The target is a cupin domain-containing protein from Actinomycetes, possibly a single domain of it. The binder, an antibody Fv, was modelled against a site made mostly of strands, with a few adjoining loops.

Target sequence: MDLGVWEMTEGGMYDTEADEVFVVLSGRATVQFLSPGGSVESVQELGPHTLMRLTAGTRTRWDVTQTLRKIYLTAPGG

Starting Fv: VH: EVQLVQSGAEVKKPGSSVKVSCKASGYTFTRYAMHWVRQAPGQGLEWIGYIKPSIGYTKYAQKFQGRVTLTSDKSTSTAYMELSSLRSEDTAVYYCARQQKGHNNMDVWGQGTTVTVSS VL: DIQMTQSPSSLSASVGDRVTITCRASEHVKSYLSWYQQKPGKVPKLLIYNTKKLQEGVPSRFSGSGSGTDFTLTISSLQPEDVATYYCQHGDIDSYTFGQGTRLEIK

Predicted complex (target, then binder):
Amino acid sequence: MDLGVWEMTEGGMYDTEADEVFVVLSGRATVQFLSPGGSVESVQELGPHTLMRLTAGTRTRWDVTQTLRKIYLTAPGG
Amino acid sequence: EVQLVQSGAEVKKPGSSVKVSCKASGYTFTRYAMHWVRQAPGQGLEWIGYIKPSIGYTKYAQKFQGRVTLTSDKSTSTAYMELSSLRSEDTAVYYCARQQKGHNNMDVWGQGTTVTVSS
Amino acid sequence: DIQMTQSPSSLSASVGDRVTITCRASEHVKSYLSWYQQKPGKVPKLLIYNTKKLQEGVPSRFSGSGSGTDFTLTISSLQPEDVATYYCQHGDIDSYTFGQGTRLEIK
């Protein structure tokens, strides 16, 4: 089990996720969960105290409006 | 300091394969995607693909689909690019490049590996 | 895949000139644009990310702007060390695309 802190400054990115659980320490963002074809399947708002789980292989779009910091837990080597 | 050190130059015959290595140091290898980009003599930059070492996820440019394989070895913090069925137009400098955290771009580049394909 | 077309393909300008390089996407980009500088004989270097943010260590004479399909890189006062080829770049999960490059020389 790997534990760490992750930070992303204002901006946006598309990503493919690993298995992860996280809690937001500070900042503001949204995460869009995408179909294989790129359609938005759901959207989650992120702010302080948000607890969230990511599943490996999930396609996402992150949009950060205030620098996001999160504590995350992942499998070793992830 | 963050470094990407690539394997040395290769001279290959048409129809063969080449495998280029890229050893990362100075950061947590599994937390960044690694890209491969090539540049033929006098030409621009051409994206080949990327690998996410944490989950083994790869994505390839359509042009290289079926000819390129990206792999990584987490224990040695090394990424590999293998390109098969080589042609003379594959002559280029091949770069590995680390994806910038939180962005869809590349902030650290290897020194490049020259691959020459000639008969 | 989104195609990125830069213009001009090459240009010459004098020291002190304001230089503008454009990058046009074949369709509306939903991500941010990056710019790279590649000096002769050197590896590419990230110059601007997030369309307009300067990478650490990049001089303030460089700036970026744009949205949608049209983006620009501006050098407010050209310096001799700015001789390079400049590339725009867009990326998402499925593909990353560079413009064909703009070669900048001092005349």
């Amino acid at each position: 089990m790997d534990l760490g802190v992750w930070e992303m400054t204002e901006g946006g990115m598309y990503d493919t996720e690993a298995d992860e659980v996280f809690v937001v320490l500070s900042g503001r963002a949204t995460v869009q969960f995408l179909s294989p074809g790129g359609s938005v399947e759901s959207v989650q708002e992120l702010g302080p105290h948000t607890l969230m789980r990511l599943t490996a292989g999930t396609r996402t779009r992150w949009d950060v409006t205030q620098t996001l910091r999160k504590i995350y837990l992942t499998a070793p080597g992830g | 300091e963050v470094q990407l050190v690539q394997s040395g130059a290769e001279v290959k015959k048409p129809g063969s394969s080449v495998k280029v290595s890229c050893k990362a140091s100075g950061y947590t290898f599994t937390r960044y995607a690694m890209h491969w980009v090539r540049q033929a003599p006098g030409q621009g930059l051409e994206w080949i693909g990327y690998i996410k070492p944490s989950i083994g996820y790869t994505k390839y440019a359509q042009k290289f689909q079926g000819r390129v394989t990206l792999t990584s070895d987490k224990s040695t913090s090394t990424a590999y690019m293998e390109l098969s069925s080589l042609r003379s137009e594959d002559t280029a400098v091949y770069y590995c490049a680390r994806q910038q955290k939180g962005h869809n771009n590349m902030d650290v580049w290897g020194q490049g590996t020259t691959v020459t394909v000639s008969s | 895949d989104i195609q990125m077309t830069q213009s001009p393909s090459s240009l010459s300008a004098s020291v002190g000139d304001r230089v503008t390089i454009t990058c046009r996407a074949s369709e509306h980009v939903k991500s941010y644009l990056s710019w790279y500088q590649q000096k002769p004989g050197k590896v590419p270097k990230l110059l601007i990310y997030n369309t307009k943010k300067l990478q650490e260590g990049v001089p303030s004479r460089f700036s970026g702007s744009g949205s949608g399909t049209d983006f620009t890189l501006t050098i407010s006062s050209l310096q001799p060390e700015d001789v390079a080829t400049y590339y725009c770049q867009h990326g998402d999960i499925d593909s990353y695309t560079f413009g064909q490059g703009t070669r900048l020389e001092i005349k």

Numbering runs sequentially along each chain, and binder residues are marked heavy or light. The site covers most of target Trp6 to Glu20, along with Arg59 to Arg61, Tyr72 and the C-terminal Gly77 and Gly78. All structures and outcomes here were computed, and none was measured in an assay. Each mutant was built on the running best and compared with it.

## Mutant 1

The substitutions were heavy Arg31→Asn, Gln99→Val and Asn104→Leu, with light Ile93→Val. Arg31 had hydrogen-bonded to target Tyr72 and Gly78, Gln99 had grazed Met13, Asn104 had hydrogen-bonded to the Tyr14 backbone, and Ile93 had rested against Tyr14, Asp15 and Arg59.

Predicted affinity was far lower, and the starting design stayed. No reliable pose emerged, though leucine's inability to make the asparagine's hydrogen bond may have contributed.

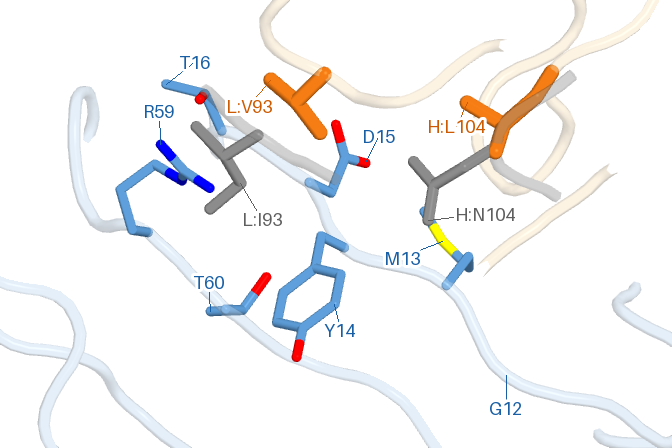
Light Ile93→Val and heavy Asn104→Leu near target Tyr14, Asp15 and Arg59, with old side chains gray, new ones orange and target residues blue. Each close-up shows one of several predicted models, with close polar atoms joined by dashes; the text follows the consensus of the predictions, so the two can differ.

## Mutant 2

Heavy Lys52→Leu, Tyr57→Ala and Asn104→Asp were combined with light Ile93→Phe. Lys52 had formed a salt bridge with target Asp15 and, like Tyr57, touched Thr16. Asn104 and Ile93 had both met target Tyr14.

The set was predicted to weaken binding and was dropped. Its placement was uncertain, but trading a positive charge for a negative one near target Asp15 was a plausible cost.

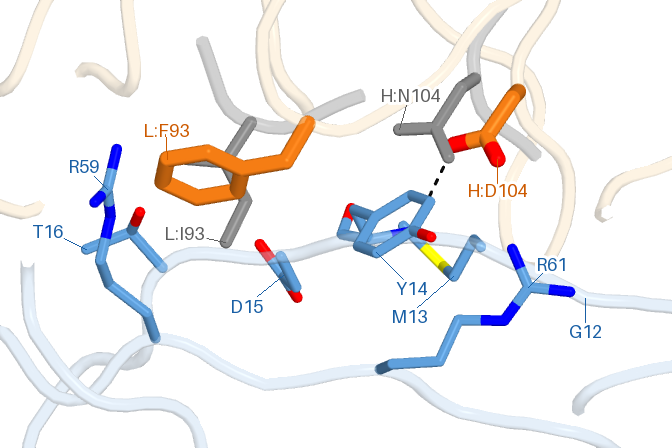
Light Ile93→Phe and heavy Asn104→Asp beside target Met13, Tyr14 and Asp15.

## Mutant 3

The heavy chain took Tyr57→Trp, His103→Asn and Asn104→Phe. Tyr57 had leaned on target Thr16, His103 had skimmed the Thr9 region, and Asn104 had lain against Met13 and Tyr14.

These were predicted to impair binding severely and were not kept. The complex could not be modelled with confidence; the larger rings may have crowded the interface.

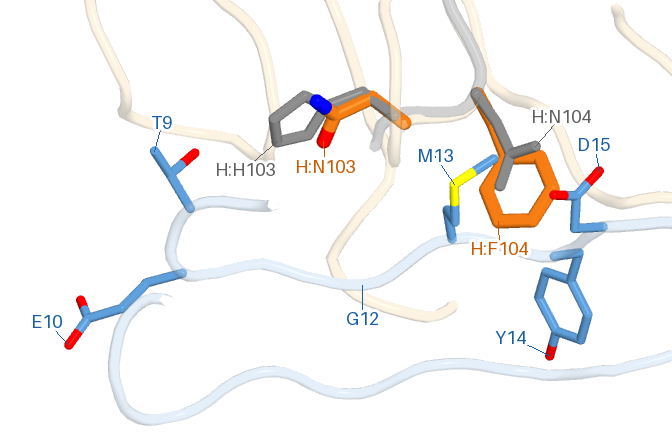
Heavy Asn104→Phe and His103→Asn, overlaid on the earlier pose, near target Thr9, Met13 and Tyr14.

## Mutant 4

Heavy Tyr32→His came with light Lys30→Glu and Ile93→His. Tyr32 had no stable target contact, Lys30 had hydrogen-bonded through its backbone to target Arg61, and Ile93 had touched Tyr14, Asp15 and Arg59.

The combination was predicted to strengthen binding and became the running best. Light Glu30 formed a salt bridge with target Arg61, replacing a like-charge pairing. Light His93 kept the isoleucine's contacts and added hydrogen bonds to the Asp15 and Thr60 backbone. Either could explain the gain, while heavy His32 still made no lasting contact.

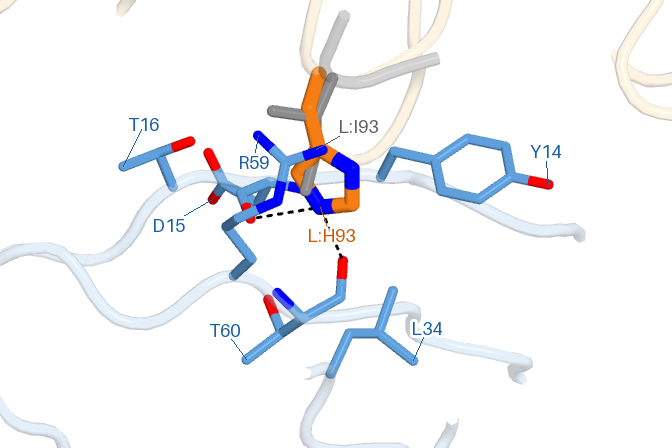
Light Ile93→His among target Tyr14, Asp15, Arg59 and Thr60.

## Mutant 5

Light Tyr32→Phe was paired with light Asp92→Glu. Both original residues had touched target Tyr14, and Tyr32 had also met Gly12 and hydrogen-bonded to Arg61 and Asp63.

Predicted affinity fell sharply, so the pair was discarded. With no trustworthy pose, this mutant could not show whether the missing hydroxyl, the longer acid or their combination was responsible.

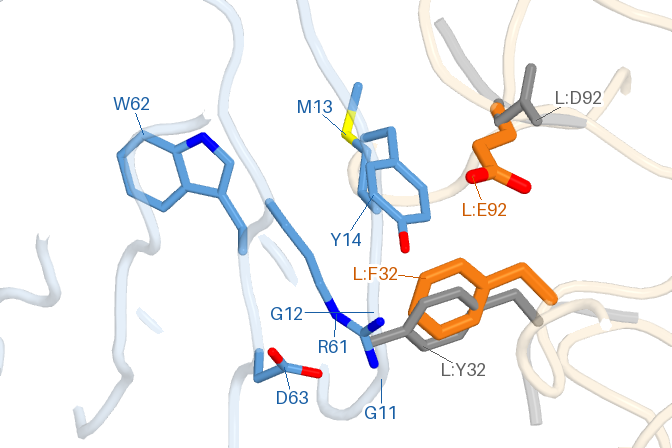
Light Tyr32→Phe and Asp92→Glu near target Gly12, Tyr14, Arg61 and Asp63.

## Mutant 6

Heavy Thr30→Tyr and Lys52→Asp accompanied light Tyr49→Phe. Thr30 had sat against target Gly77, Lys52 had paired with Asp15, and Tyr49 had brushed Thr9.

The mutant was predicted to weaken binding greatly and was set aside. It had no dependable pose, although an aspartate facing target Asp15 would be expected to turn attraction into repulsion.

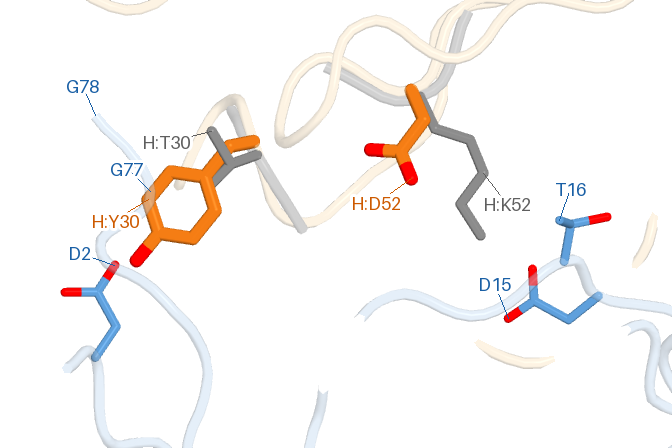
Heavy Lys52→Asp and Thr30→Tyr, overlaid on the earlier pose, near target Asp15, Thr16 and Gly77.

## Mutant 7

Heavy Tyr57→Leu was made together with light Tyr32→Phe. The heavy tyrosine had contacted target Thr16, and the light one had covered Gly12, Tyr14 and Arg61, with hydrogen bonds to Arg61 and Asp63.

This pair was predicted to improve binding substantially and became the running best. Both new side chains kept their packing partners, although light Phe32 gave up the hydrogen bonds. Heavy Arg31 gained contact with target Trp6, and light Tyr49 hydrogen-bonded to Thr9, suggesting that the Fv had settled more snugly. Evidently light Phe32 alone did not account for mutant 5.

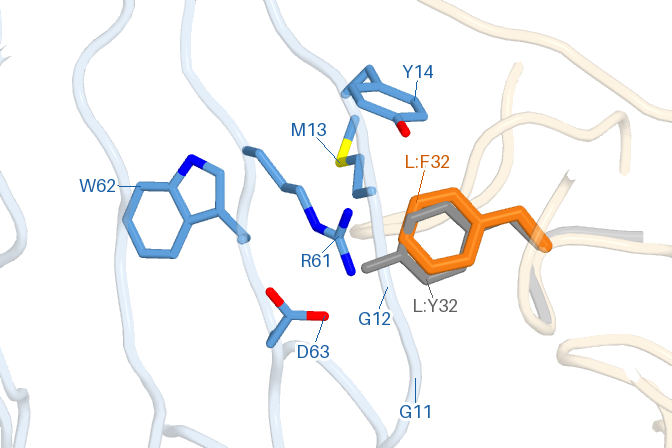
Light Tyr32→Phe beside target Gly12, Tyr14 and Arg61.

## Mutant 8

The substitutions were heavy Ala33→Ser and Asn105→Ser, plus light Val29→Ile and Thr51→Ser. None of the original residues had a persistent target contact.

Predicted affinity was higher, making this the running best. The replacements made no lasting contact either, but light Asn50 gained a hydrogen bond to the target Gly12 backbone. The benefit was probably indirect, perhaps through loop shape.

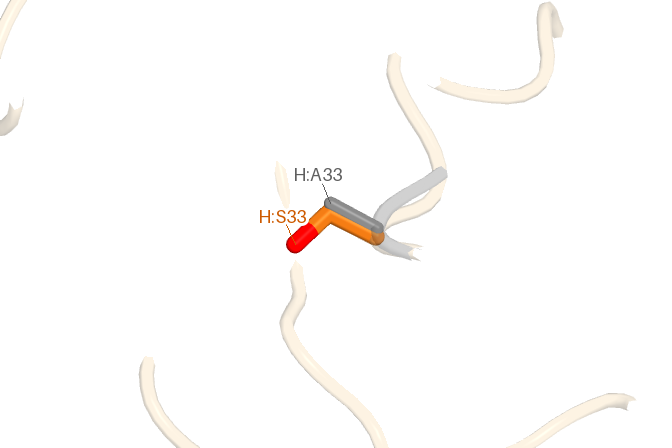
Heavy Ala33→Ser, with no target residue near enough to be drawn.

## Mutant 9

Heavy Lys59→Arg and Lys101→Asp joined light Tyr49→Val and Asp94→Asn. Lys59 had been close to the like charge of target Arg59, with which Asp94 formed a salt bridge. Lys101 had lain along Trp6 and Glu7, and Tyr49 had hydrogen-bonded to Thr9.

The changes were predicted to impair binding and were not adopted. Heavy Asp101 hardly reached its neighbours, light Val49 lost Thr9, and light Asn94 kept only a hydrogen bond. The like-charge pairing remained, so several attractions seemed to have been lost with no repulsion relieved.

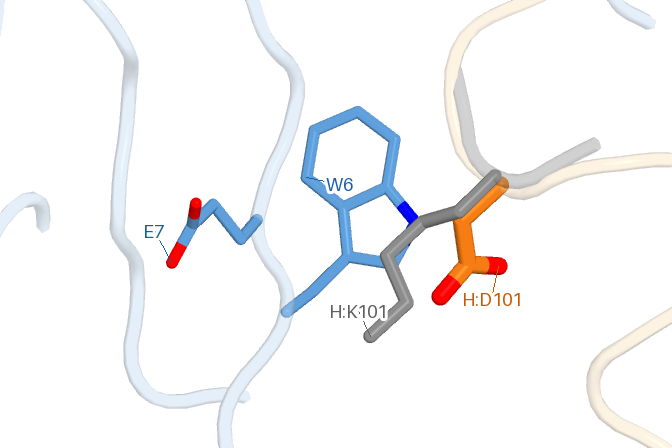
Heavy Lys101→Asp near target Trp6 and Glu7.

## Mutant 10

Heavy Ser54→Gly was combined with light Tyr49→Thr and Asp92→Glu. The original residues had contacted target Gly78, Thr9 and Tyr14, respectively.

Predicted affinity was lower, leaving the running best unchanged. Light Glu92 still met Tyr14, but heavy Gly54 only grazed Gly78 and light Thr49 no longer reached Thr9. The shorter residues were the likelier cause.

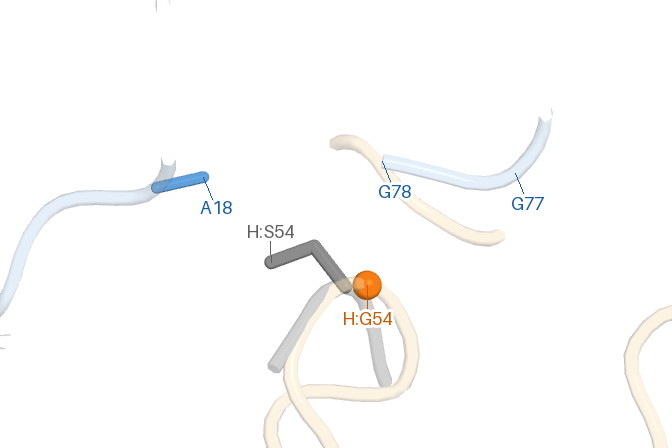
Heavy Ser54→Gly near target Ala18, Gly77 and Gly78.

## Mutant 11

This mutant carried heavy Lys52→Val and His103→Arg with light Glu30→Trp. Lys52 and Glu30 had formed salt bridges with target Asp15 and Arg61, while His103 had hydrogen-bonded to Thr9 and touched Gly11.

It was predicted to weaken binding drastically and went no further. No convincing pose was found, but removing charge partners from both chains at once may have been costly.

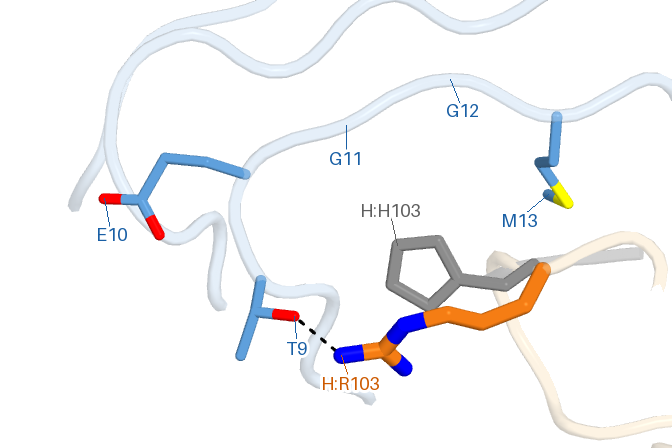
Heavy His103→Arg beside target Thr9, Glu10 and Gly11.

## Mutant 12

The light chain took Tyr49→Met and Asp92→Phe. Tyr49 had hydrogen-bonded to target Thr9, and Asp92 had rested on Tyr14.

The pair was predicted to impair binding and was dropped. Phe92 still touched Tyr14, but Met49 lost Thr9 and light His93 lost its bond to the Asp15 backbone. The missing tyrosine hydroxyl and a disturbed CDR-L3 were both possible causes.

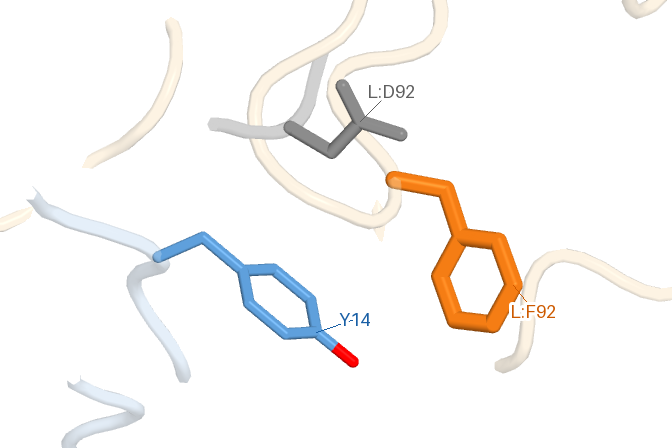
Light Asp92→Phe next to target Tyr14.

## Mutant 13

Leucine entered both chains through heavy Lys101→Leu and light His93→Leu. Lys101 had contacted target Trp6 and Glu7, and His93 had hydrogen-bonded to the Asp15 and Thr60 backbone.

Predicted affinity was much lower, and neither was retained. Heavy Leu101 kept Trp6 but lost Glu7, while light Leu93 preserved the packing without the hydrogen bonds. Nonpolar bulk apparently could not replace the polar groups.

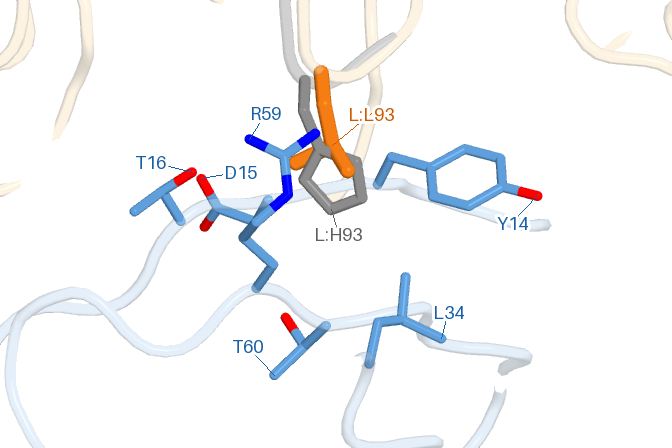
Light His93→Leu among target Tyr14, Asp15, Arg59 and Thr60.

## Mutant 14

Heavy Gly102→Met came with light Glu30→Leu and Asp94→Glu. Gly102 had lightly touched target Met8, Gly12 and Met13, and the acids had paired with Arg61 and Arg59, respectively.

The set was predicted to weaken binding, so the running best stood. Heavy Met102 nestled against target Met8, Met13 and Trp62, and light Glu94 kept its salt bridge. Light Leu30 lost the one to Arg61, which may have outweighed the added packing.

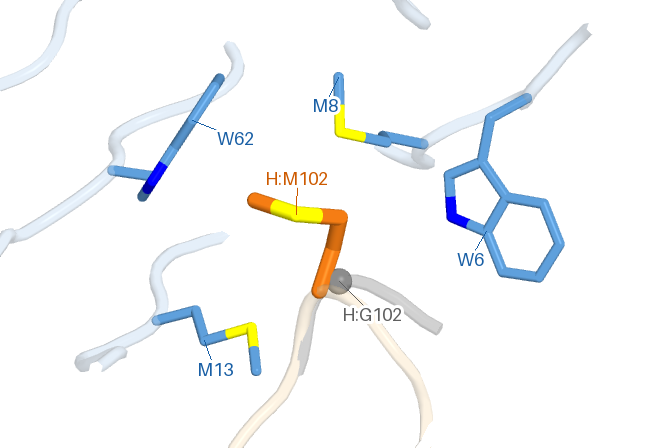
Heavy Gly102→Met near target Met8, Met13 and Trp62.

## Mutant 15

The heavy chain received Lys52→Arg and Gly102→Asp. Lys52 had bound target Asp15 and the Thr16 backbone, whereas Gly102 had only skimmed Met8, Gly12 and Met13.

Predicted affinity was essentially unchanged, and the running best was kept. Arg52 held the Thr16 hydrogen bond but not the salt bridge, while Asp102 met Trp6 and Met8. Gains and losses may have cancelled.

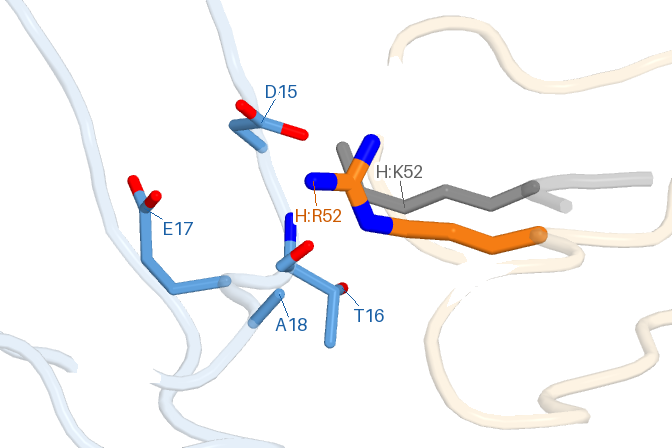
Heavy Lys52→Arg beside target Asp15 and Thr16.

## Mutant 16

Heavy Thr30→Leu and Leu57→Thr were joined by light His93→Lys. Thr30 had touched target Gly77, Leu57 had touched Thr16, and His93 had engaged Tyr14, Asp15, Arg59 and Thr60.

These were predicted to impair binding markedly and were discarded. Heavy Leu30 added contact with Gly78, but heavy Thr57 lost Thr16 and light Lys93 retained only Tyr14. A lysine so near target Arg59 may also have been repelled.

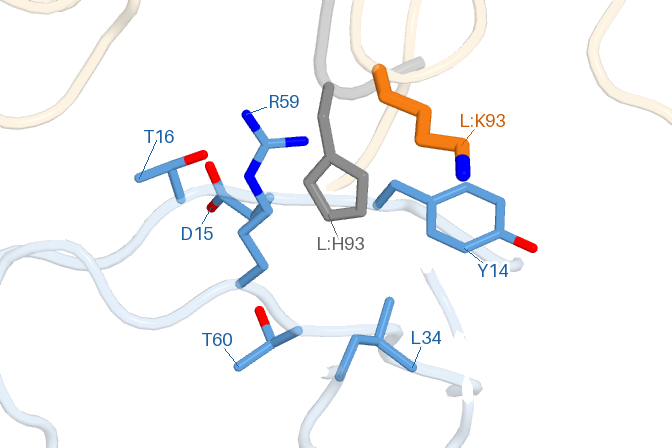
Light His93→Lys near target Tyr14, Asp15 and Arg59.

## Mutant 17

Heavy Arg31→Ile and Lys101→Met accompanied light His93→Tyr. Arg31 had lain against target Trp6 and Tyr72 and formed a salt bridge with Glu20, despite nearby Lys70. Lys101 had met Trp6 and Glu7, and His93 had bonded to the Asp15 and Thr60 backbone.

Predicted affinity dropped steeply, and the substitutions were not kept. Heavy Ile31 retained only Tyr72, heavy Met101 only Trp6, and light Tyr93 packed without hydrogen bonding. The loss of polar contacts was again the likely reason.

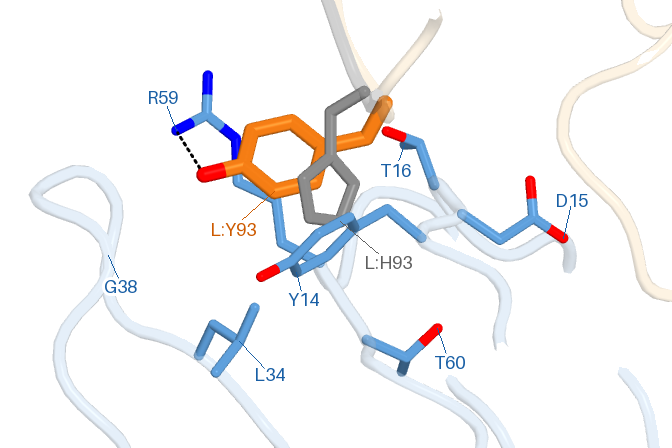
Light His93→Tyr among target Tyr14, Asp15, Arg59 and Thr60.

## The final design

Mutant 8 was the overall best, with far higher predicted affinity than the start and a confidently modelled interface. It carried heavy Tyr32→His, Ala33→Ser, Tyr57→Leu and Asn105→Ser, and light Val29→Ile, Lys30→Glu, Tyr32→Phe, Thr51→Ser and Ile93→His.

Final Fv: VH: EVQLVQSGAEVKKPGSSVKVSCKASGYTFTRHSMHWVRQAPGQGLEWIGYIKPSIGLTKYAQKFQGRVTLTSDKSTSTAYMELSSLRSEDTAVYYCARQQKGHNSMDVWGQGTTVTVSS VL: DIQMTQSPSSLSASVGDRVTITCRASEHIESFLSWYQQKPGKVPKLLIYNSKKLQEGVPSRFSGSGSGTDFTLTISSLQPEDVATYYCQHGDHDSYTFGQGTRLEIK

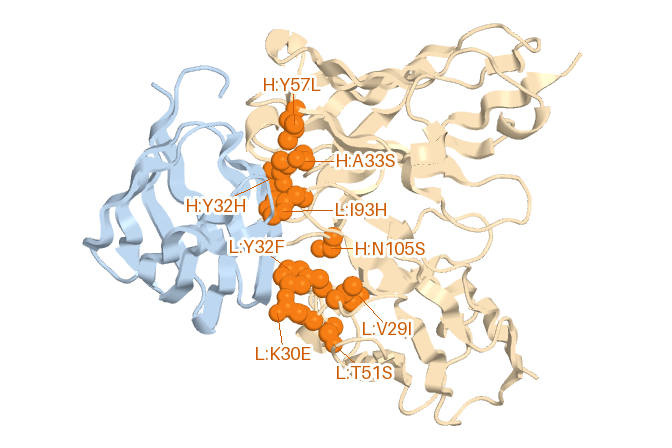
The final complex, with the target pale blue, the binder pale orange and side chains that differ from the start as orange spheres.

## What the predictions favored

Because substitutions came in groups, these preferences are inferences. The predictions favored complementary charges: acids at light 30 and 94 for target Arg61 and Arg59, and bases at heavy 31, heavy 52 and light 53 for Glu20, Asp15 and Glu10. Heavy Lys101 suited Trp6 and Glu7.

Along the target's Thr9 to Thr16 stretch, they favored hydrogen-bonding side chains, notably light His93, heavy Asn104 and light Asn50 against the backbone and light Tyr49 at Thr9. Nonpolar packing suited light Phe32 over target Gly12 to Tyr14 and heavy Leu57 against Thr16.

The changes to avoid, on these predictions, were replacing the charged or hydrogen-bonding residues with nonpolar ones, shortening light Tyr49, and putting an acid opposite target Asp15 or Glu7.